Shaping a minibinder against a bacterial N-acetylglucosaminyltransferase

The target is a UDP-N-acetylglucosamine-peptide N-acetylglucosaminyltransferase from Pseudomonadota, possibly a single domain of it.

Target sequence: MKEMIEARRLVDEAWQRLQHWDSNIAAAQALLEHARASHPHDPQVLTCLGALLCDRALYREAETVLREALARGSLDRHTTFNLAVAVFNTGTRRQALALFGAAAKLQPSAITWGAYFDPHGQ

Starting minibinder, 68 residues: FSEKDMRNPEARVLVTLVELVKNDEVPEEEKKEYARVLAELYKAGVAPDMSEELREEIEKVLKERGLL

This is the structural model for those sequences.
């Protein structure tokens, strides 16, 4: 819980102040990897890690952890939303749009967040 | 669109969908699909803290297409 709250703060700050992006994203990833080591099957941890991987443009890795979160039973809008972001960049737009539509029918968790979406690959 | 929208991950998806629907180089069949998803996300309350500018543009696009 506290690791995910701090990781979210670091990610939010990174997008607000891009000069801190590298250091904040690295720190956030370390926190989420530590949380994953402690709770390797937690869909919320995997969802947040997937969001971070999307923000790093590591979309295939993000897809892997987000599909695992779904396999572990996540009903969190953010899990499916973040997968749609990853698939938009690794697959087809049609596949990603279907996932965005599915995500729209779900409710978000308060402790997870949505990935940054940039269709130009930045 | 405002810096607030650019810092909000869900709002950025909505911005991108609006831009795709408005892009003259996008085939009309694809625009219909983008607009439908935009409508679904907007009506589901995605990015509730989006700027008023983005909200107005989304509603304009959706009304022009009969989706709102």

The target site combines helices and loops. The helices present hydrophobic Phe81, Leu97 and Phe100 alongside charged Arg77 and Arg94, while loops supply Arg93, Tyr116, Phe117 and Pro119.

All structures and shifts in binding described here come from computation, with nothing measured. Each round makes replacements in the template, meaning the best binder so far.

Round 1. Arg12Val + Ala44Gln leaves computed binding about level. Neither the starting binder nor this variant can be placed reliably on the target, so there are no contacts to interpret. The template stays.

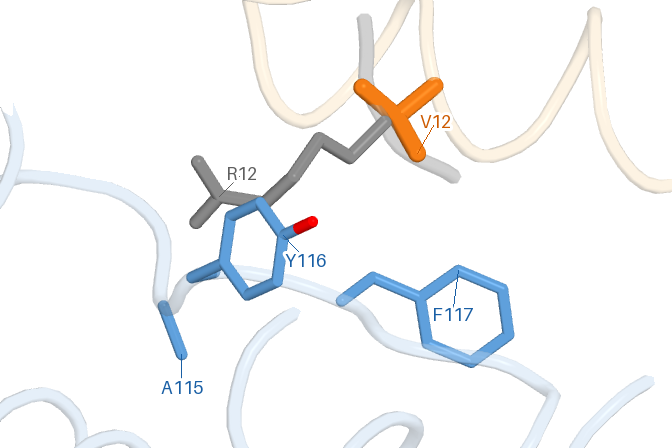
Arg12Val with target Tyr116 and Phe117, showing the old side chain in gray, the new in orange and target residues in blue. In every panel, a dashed line is a polar contact in that particular model; the discussion ignores those that don't recur across predictions.

Round 2. Thr16Ile + Leu20Lys, both in helix 2, is predicted to boost binding. The binder now docks convincingly, with Ile16 against target Phe117 and Pro119, while Lys20 has no stable partner. Exchanging threonine's hydroxyl for hydrocarbon plausibly suits those nonpolar rings, although neither replacement is tested alone. Both enter the template.

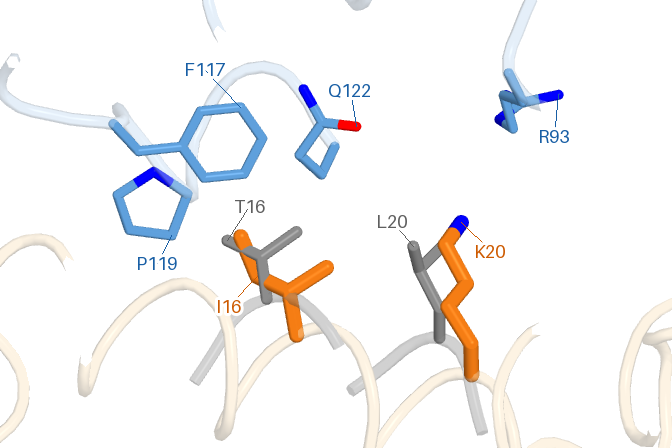
Thr16Ile + Leu20Lys with target Arg93, Phe117, Pro119 and Gln122.

Round 3. With Arg12Val + Glu33Trp + Leu41Phe, the modelled interface deteriorates sharply, and placement becomes uncertain. The template's Arg12 hydrogen-bonds to target Tyr116 and the Phe117 backbone, which valine's side chain cannot do. The bulky helix 3 replacements might also crowd target Leu97 and Ala104.

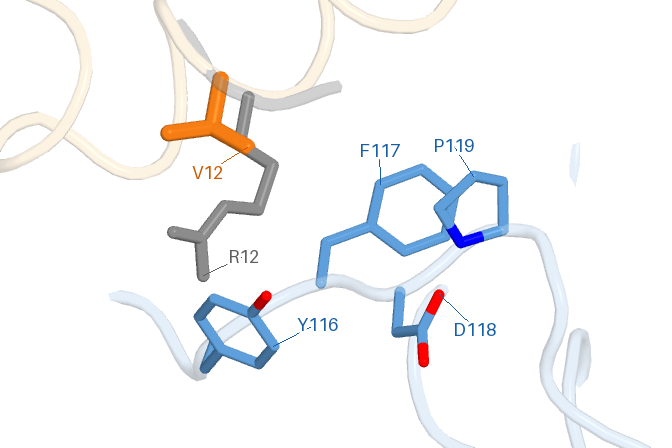
Arg12Val with target Tyr116, Phe117, Asp118 and Pro119.

Round 4. Leu17Phe is expected to enhance affinity greatly. Leucine at this helix 2 position only grazes target Leu97, whereas phenylalanine rests against both Leu97 and Phe100. The larger ring appears to bridge a gap to the hydrophobic surface. Phe17 is carried forward.

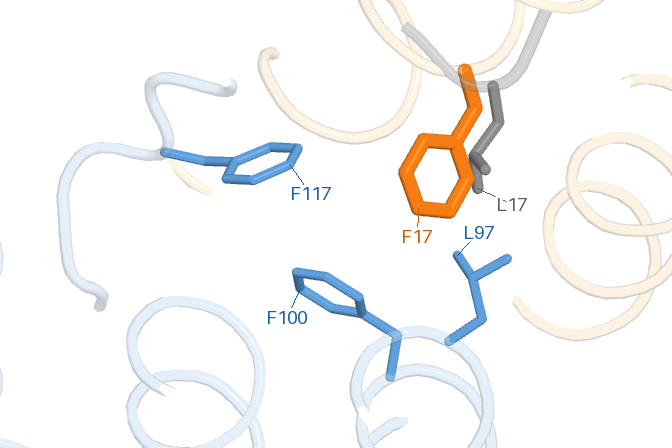
Leu17Phe with target Leu97, Phe100 and Phe117.

Round 5. Ile16Phe sends computed binding steeply down. The ring retains isoleucine's contacts with target Phe117 and Pro119 and also reaches Phe88, so the contacts do not explain the loss. It may simply fit this space poorly. Ile16 stays.

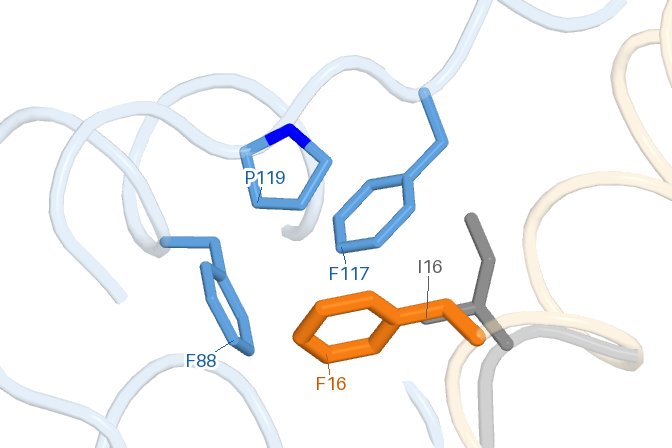
Ile16Phe with target Phe88, Phe117 and Pro119.

Round 6. Glu40Arg, in helix 3, leaves predicted affinity essentially unchanged. Glutamate brushes target Gly101 and Ala104; arginine lies against Gly101 but brings positive charge near target Lys105. Packing and repulsion may cancel, and the template keeps Glu40.

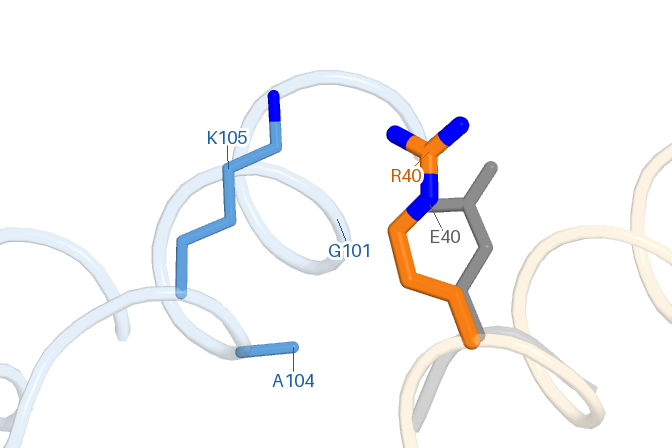
Glu40Arg with target Gly101, Ala104 and Lys105.

Round 7. Pro9Arg + Ile16Met + Tyr34Ile is predicted to diminish binding markedly. Position 9 trades target Phe81 and Gly114 for Ala115, Tyr116 and a salt bridge to Asp12, and Met16 reaches target Phe88. However, position 34 loses its packing on target Arg93, and binder Glu33 its salt bridge there. A hydrogen bond that the template's Lys20 now makes to the target Gln122 backbone also disappears. These losses may outweigh the gains.

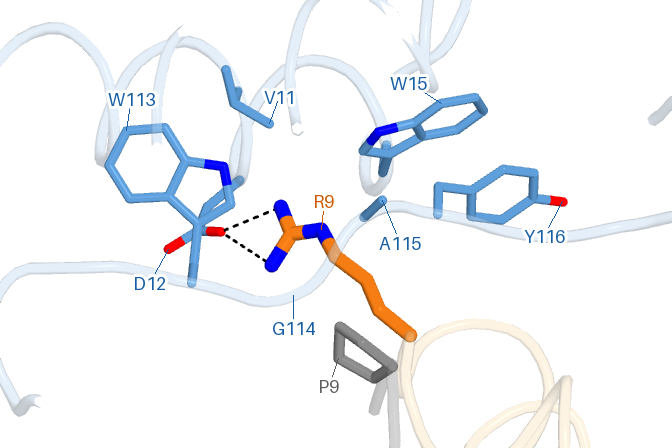
Pro9Arg with target Asp12, Trp15, Ala115 and Tyr116.

Round 8. After Tyr34Glu, the modelled interface deteriorates badly. Tyrosine lies against target Arg93 and Leu97, while glutamate offers only a salt bridge to Arg93. The binder shifts, taking its Phe17 off target Leu97 and Phe100 and bringing its Lys20 near the like-charged Arg93. The tyrosine ring probably helps seat the whole binder.

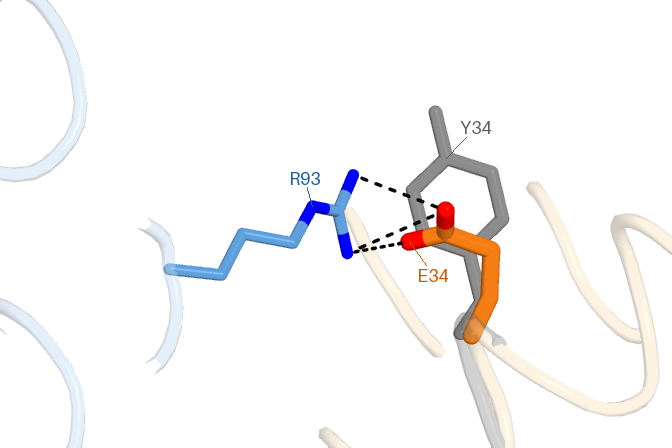
Tyr34Glu with target Arg93, the old binder overlaid on the new pose.

Round 9. Pro9Gln + Arg12Asp + Ala44Val is expected to reduce affinity substantially. Binder Gln9 and Asp12 hydrogen-bond to the target loop's backbone, and Val44 still meets target Ala104. Yet position 12 leaves target Tyr116, binder Ile16 leaves target Pro119, and binder Glu10 loses its salt bridge to target Arg77. The new bonds apparently cannot compensate.

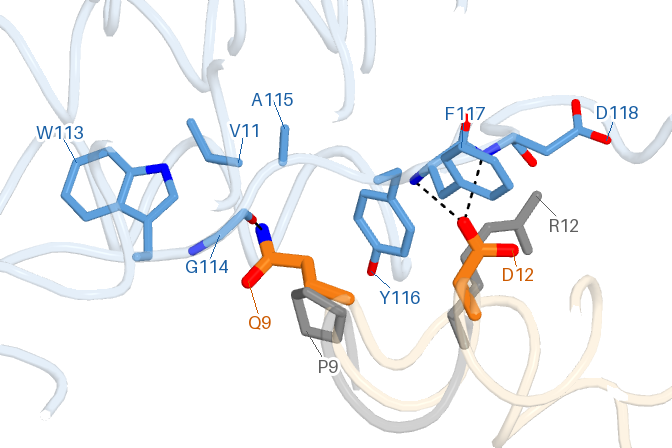
Pro9Gln + Arg12Asp with target Gly114, Tyr116, Phe117 and Asp118.

Round 10. With Phe17Ile, computed binding goes far down. Isoleucine holds neither target Leu97 nor Phe100, and binder Lys20 loses its hydrogen bond. Like leucine, it seems too short for this position.

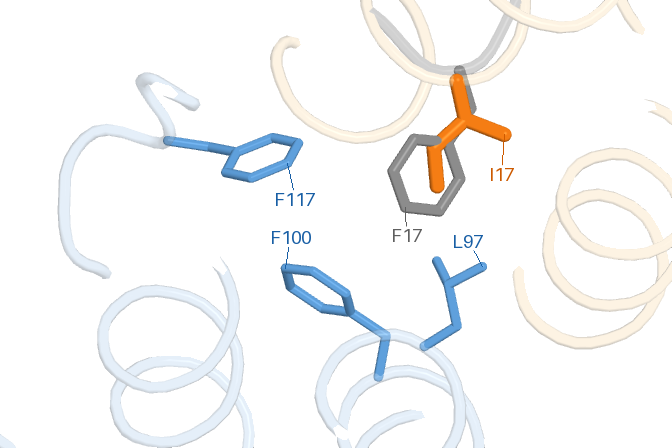
Phe17Ile with target Leu97, Phe100 and Phe117.

Round 11. With Pro9Lys + Leu41Met + Ala44Gly, the modelled interface improves. Where proline meets target Phe81 and Gly114, lysine lies along Trp15, Gly114, Ala115 and Tyr116, presumably using its long hydrocarbon stem. Flexible Met41 keeps target Ala104 and adds Phe100. Gly44 gives up that same alanine for a backbone hydrogen bond to target Arg77. Credit cannot be divided, and all three join the template.

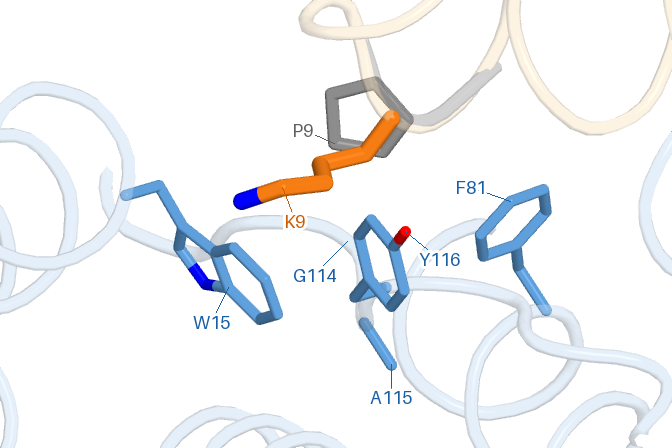
Pro9Lys with target Trp15, Phe81, Gly114, Ala115 and Tyr116.

Round 12. Ile16Arg is predicted to diminish binding. Arginine touches the same target residues, Phe117 and Pro119, so the likely cost is placing a charge against nonpolar rings. The template is unchanged.

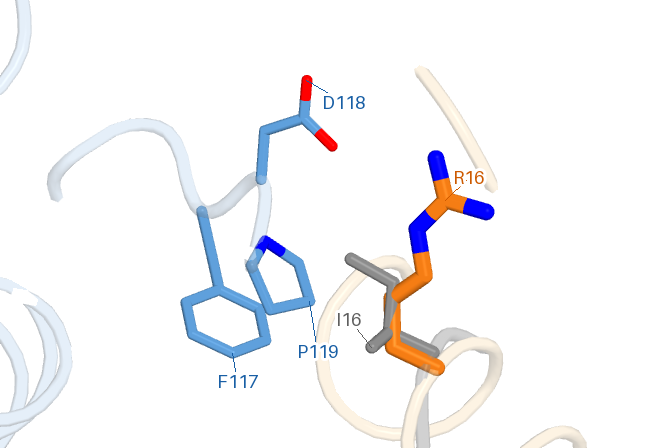
Ile16Arg with target Phe117, Asp118 and Pro119.

Round 13. Lys9Arg + Arg12Tyr + Glu33Gly is expected to reduce affinity severely. Arg9 gains salt bridges to target Asp12 and Asp55, but Gly33 forfeits those to target Arg93 and Arg94, and glycine may weaken the helix. Tyr12 stays against target Tyr116 without arginine's hydrogen bonds. Binder Glu10 and Val13 also lose contacts, so no single cause stands out.

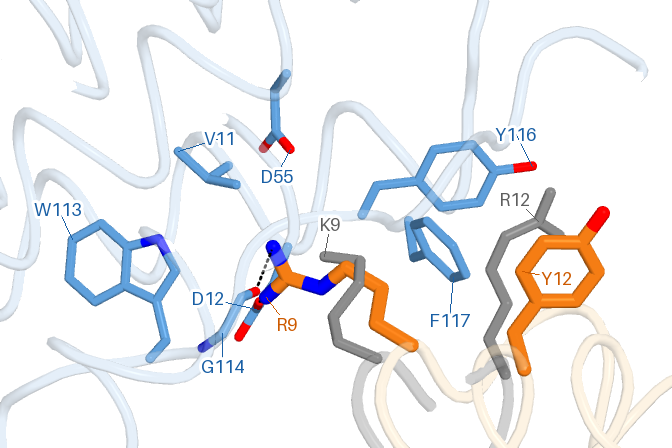
Lys9Arg + Arg12Tyr with target Asp12, Asp55, Tyr116 and Phe117.

Round 14. Lys20Phe + Met41Gly takes computed binding sharply down, leaving no trustworthy placement. Phenylalanine cannot reproduce lysine's hydrogen bond to target Gln122, and glycine has no side chain to cover target Phe100 and Ala104. Either loss could matter.

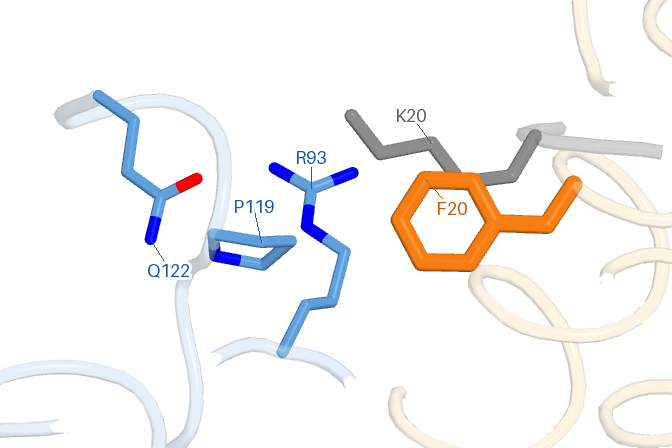
Lys20Phe with target Arg93, Pro119 and Gln122.

Round 15. Under Glu10Pro + Lys22Arg, computed binding holds roughly steady. Pro10 loses glutamate's salt bridge to target Arg77 and only skims Phe81, while position 22 has no lasting contact either way. A new salt bridge from binder Lys9 to target Asp55 may compensate. Neither replacement is kept.

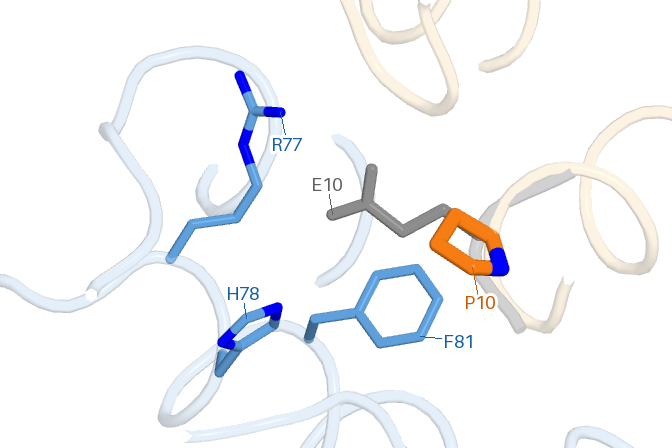
Glu10Pro with target Arg77, His78 and Phe81.

Round 16. Phe17Met + Lys20Asn is predicted to diminish binding greatly. Methionine still reaches target Leu97 and Phe100, though perhaps less snugly than a rigid ring. The shorter Asn20 loses the hydrogen bond to target Gln122. The two effects cannot be separated.

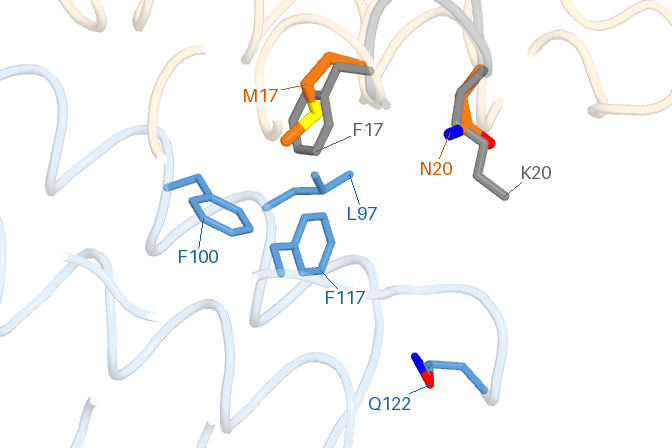
Phe17Met + Lys20Asn with target Leu97, Phe100 and Gln122.

Round 17. With Val13Met, the modelled interface deteriorates considerably. Both side chains sit among target Phe81, Phe100 and Phe117, but binder Lys9 now loses packing on target Trp15 and Gly114, and binder Glu10 on target Phe81. This suggests a pocket sized for valine, where extra length disturbs neighboring contacts.

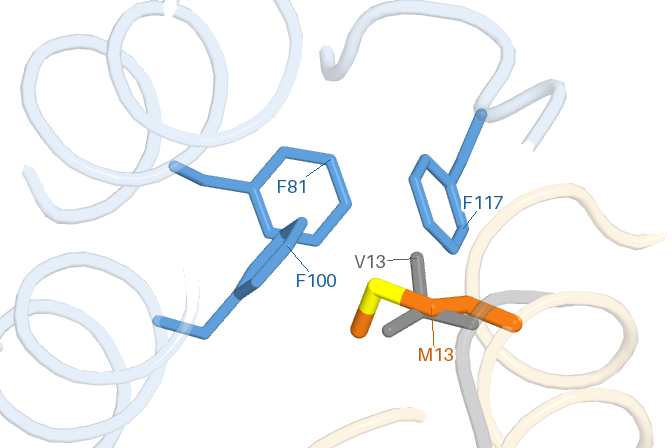
Val13Met with target Phe81, Phe100 and Phe117.

Round 18. Ile16Leu + Phe17Arg + Val37Arg is expected to reduce affinity drastically, and the binder's position becomes uncertain. The template's Phe17 and Val37 both cover target Leu97 and Phe100. Two charges facing that hydrophobic patch are the probable trouble, though Leu16 may contribute.

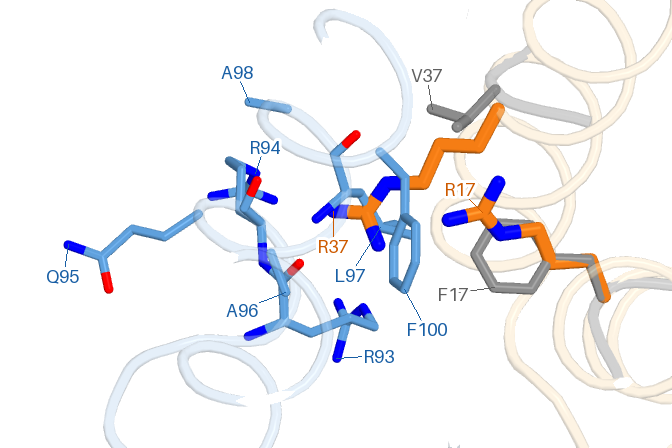
Phe17Arg + Val37Arg overlaid on the earlier design's pose, with target Arg93, Arg94, Leu97 and Phe100.

Round 19. After Lys9Gln + Gly45Trp, computed binding goes down. Gln9 keeps the target loop contacts but loses Trp15. In the binder's loop, Trp45 makes a backbone hydrogen bond to target Arg77, which glycine scarcely meets, while binder Glu10 trades its Arg77 salt bridge for a hydrogen bond to target His78. The overall exchange seems unfavorable, and the template stands.

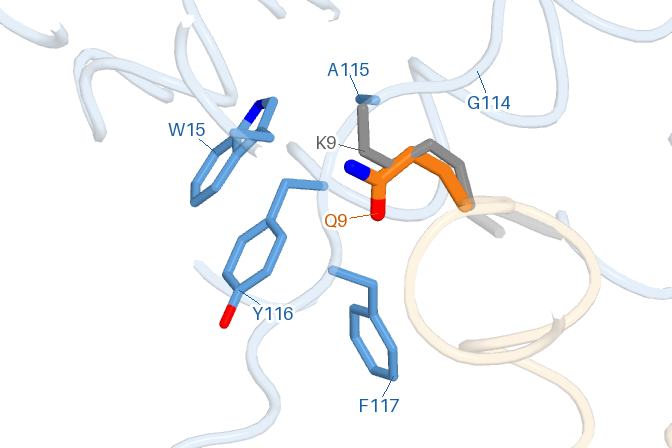
Lys9Gln with target Trp15, Gly114, Ala115 and Tyr116.

The best design is the template from round 11, carrying Pro9Lys + Thr16Ile + Leu17Phe + Leu20Lys + Leu41Met + Ala44Gly. Its interface is confidently modelled, and its predicted binding far exceeds that of the start.

Final sequence: FSEKDMRNKEARVLVIFVEKVKNDEVPEEEKKEYARVLAEMYKGGVAPDMSEELREEIEKVLKERGLL

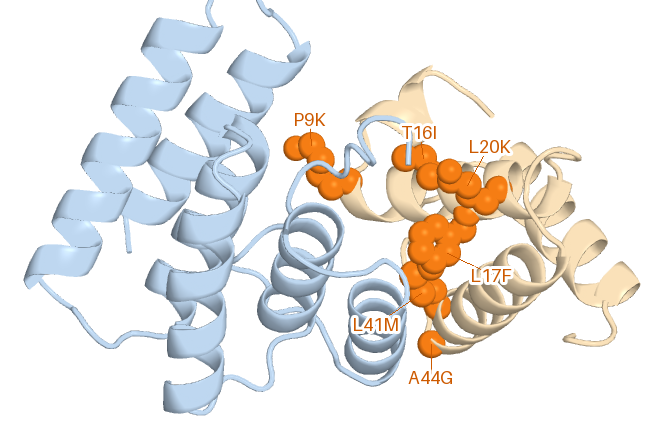
The final complex, with the target pale blue, the binder pale orange and side chains that differ from the start as orange spheres.

The predictions favor a closely fitted hydrophobic face on binder helices 2 and 3. Phe17 has the clearest support, covering target Leu97 and Phe100 together with Val37, while Met41 extends the packing to target Ala104. Position 13 prefers compact valine, position 16 isoleucine, and position 34 a tyrosine ring against target Arg93 and Leu97.

Around this core, the models favor binder Lys9 lying along the target loop, Arg12 and Lys20 hydrogen-bonding to it, and Glu29, Glu30 and Glu33 pairing with target Arg93 and Arg94. Target Arg77 engages the binder's Gly44 backbone and Glu10, although that glutamate appears replaceable. None of these outer positions is tested alone.

The predictions argue against extra bulk at positions 13 and 16, shorter side chains at 17, and charge within the hydrophobic face. In these models, a new salt bridge is a poor reason to give up established packing.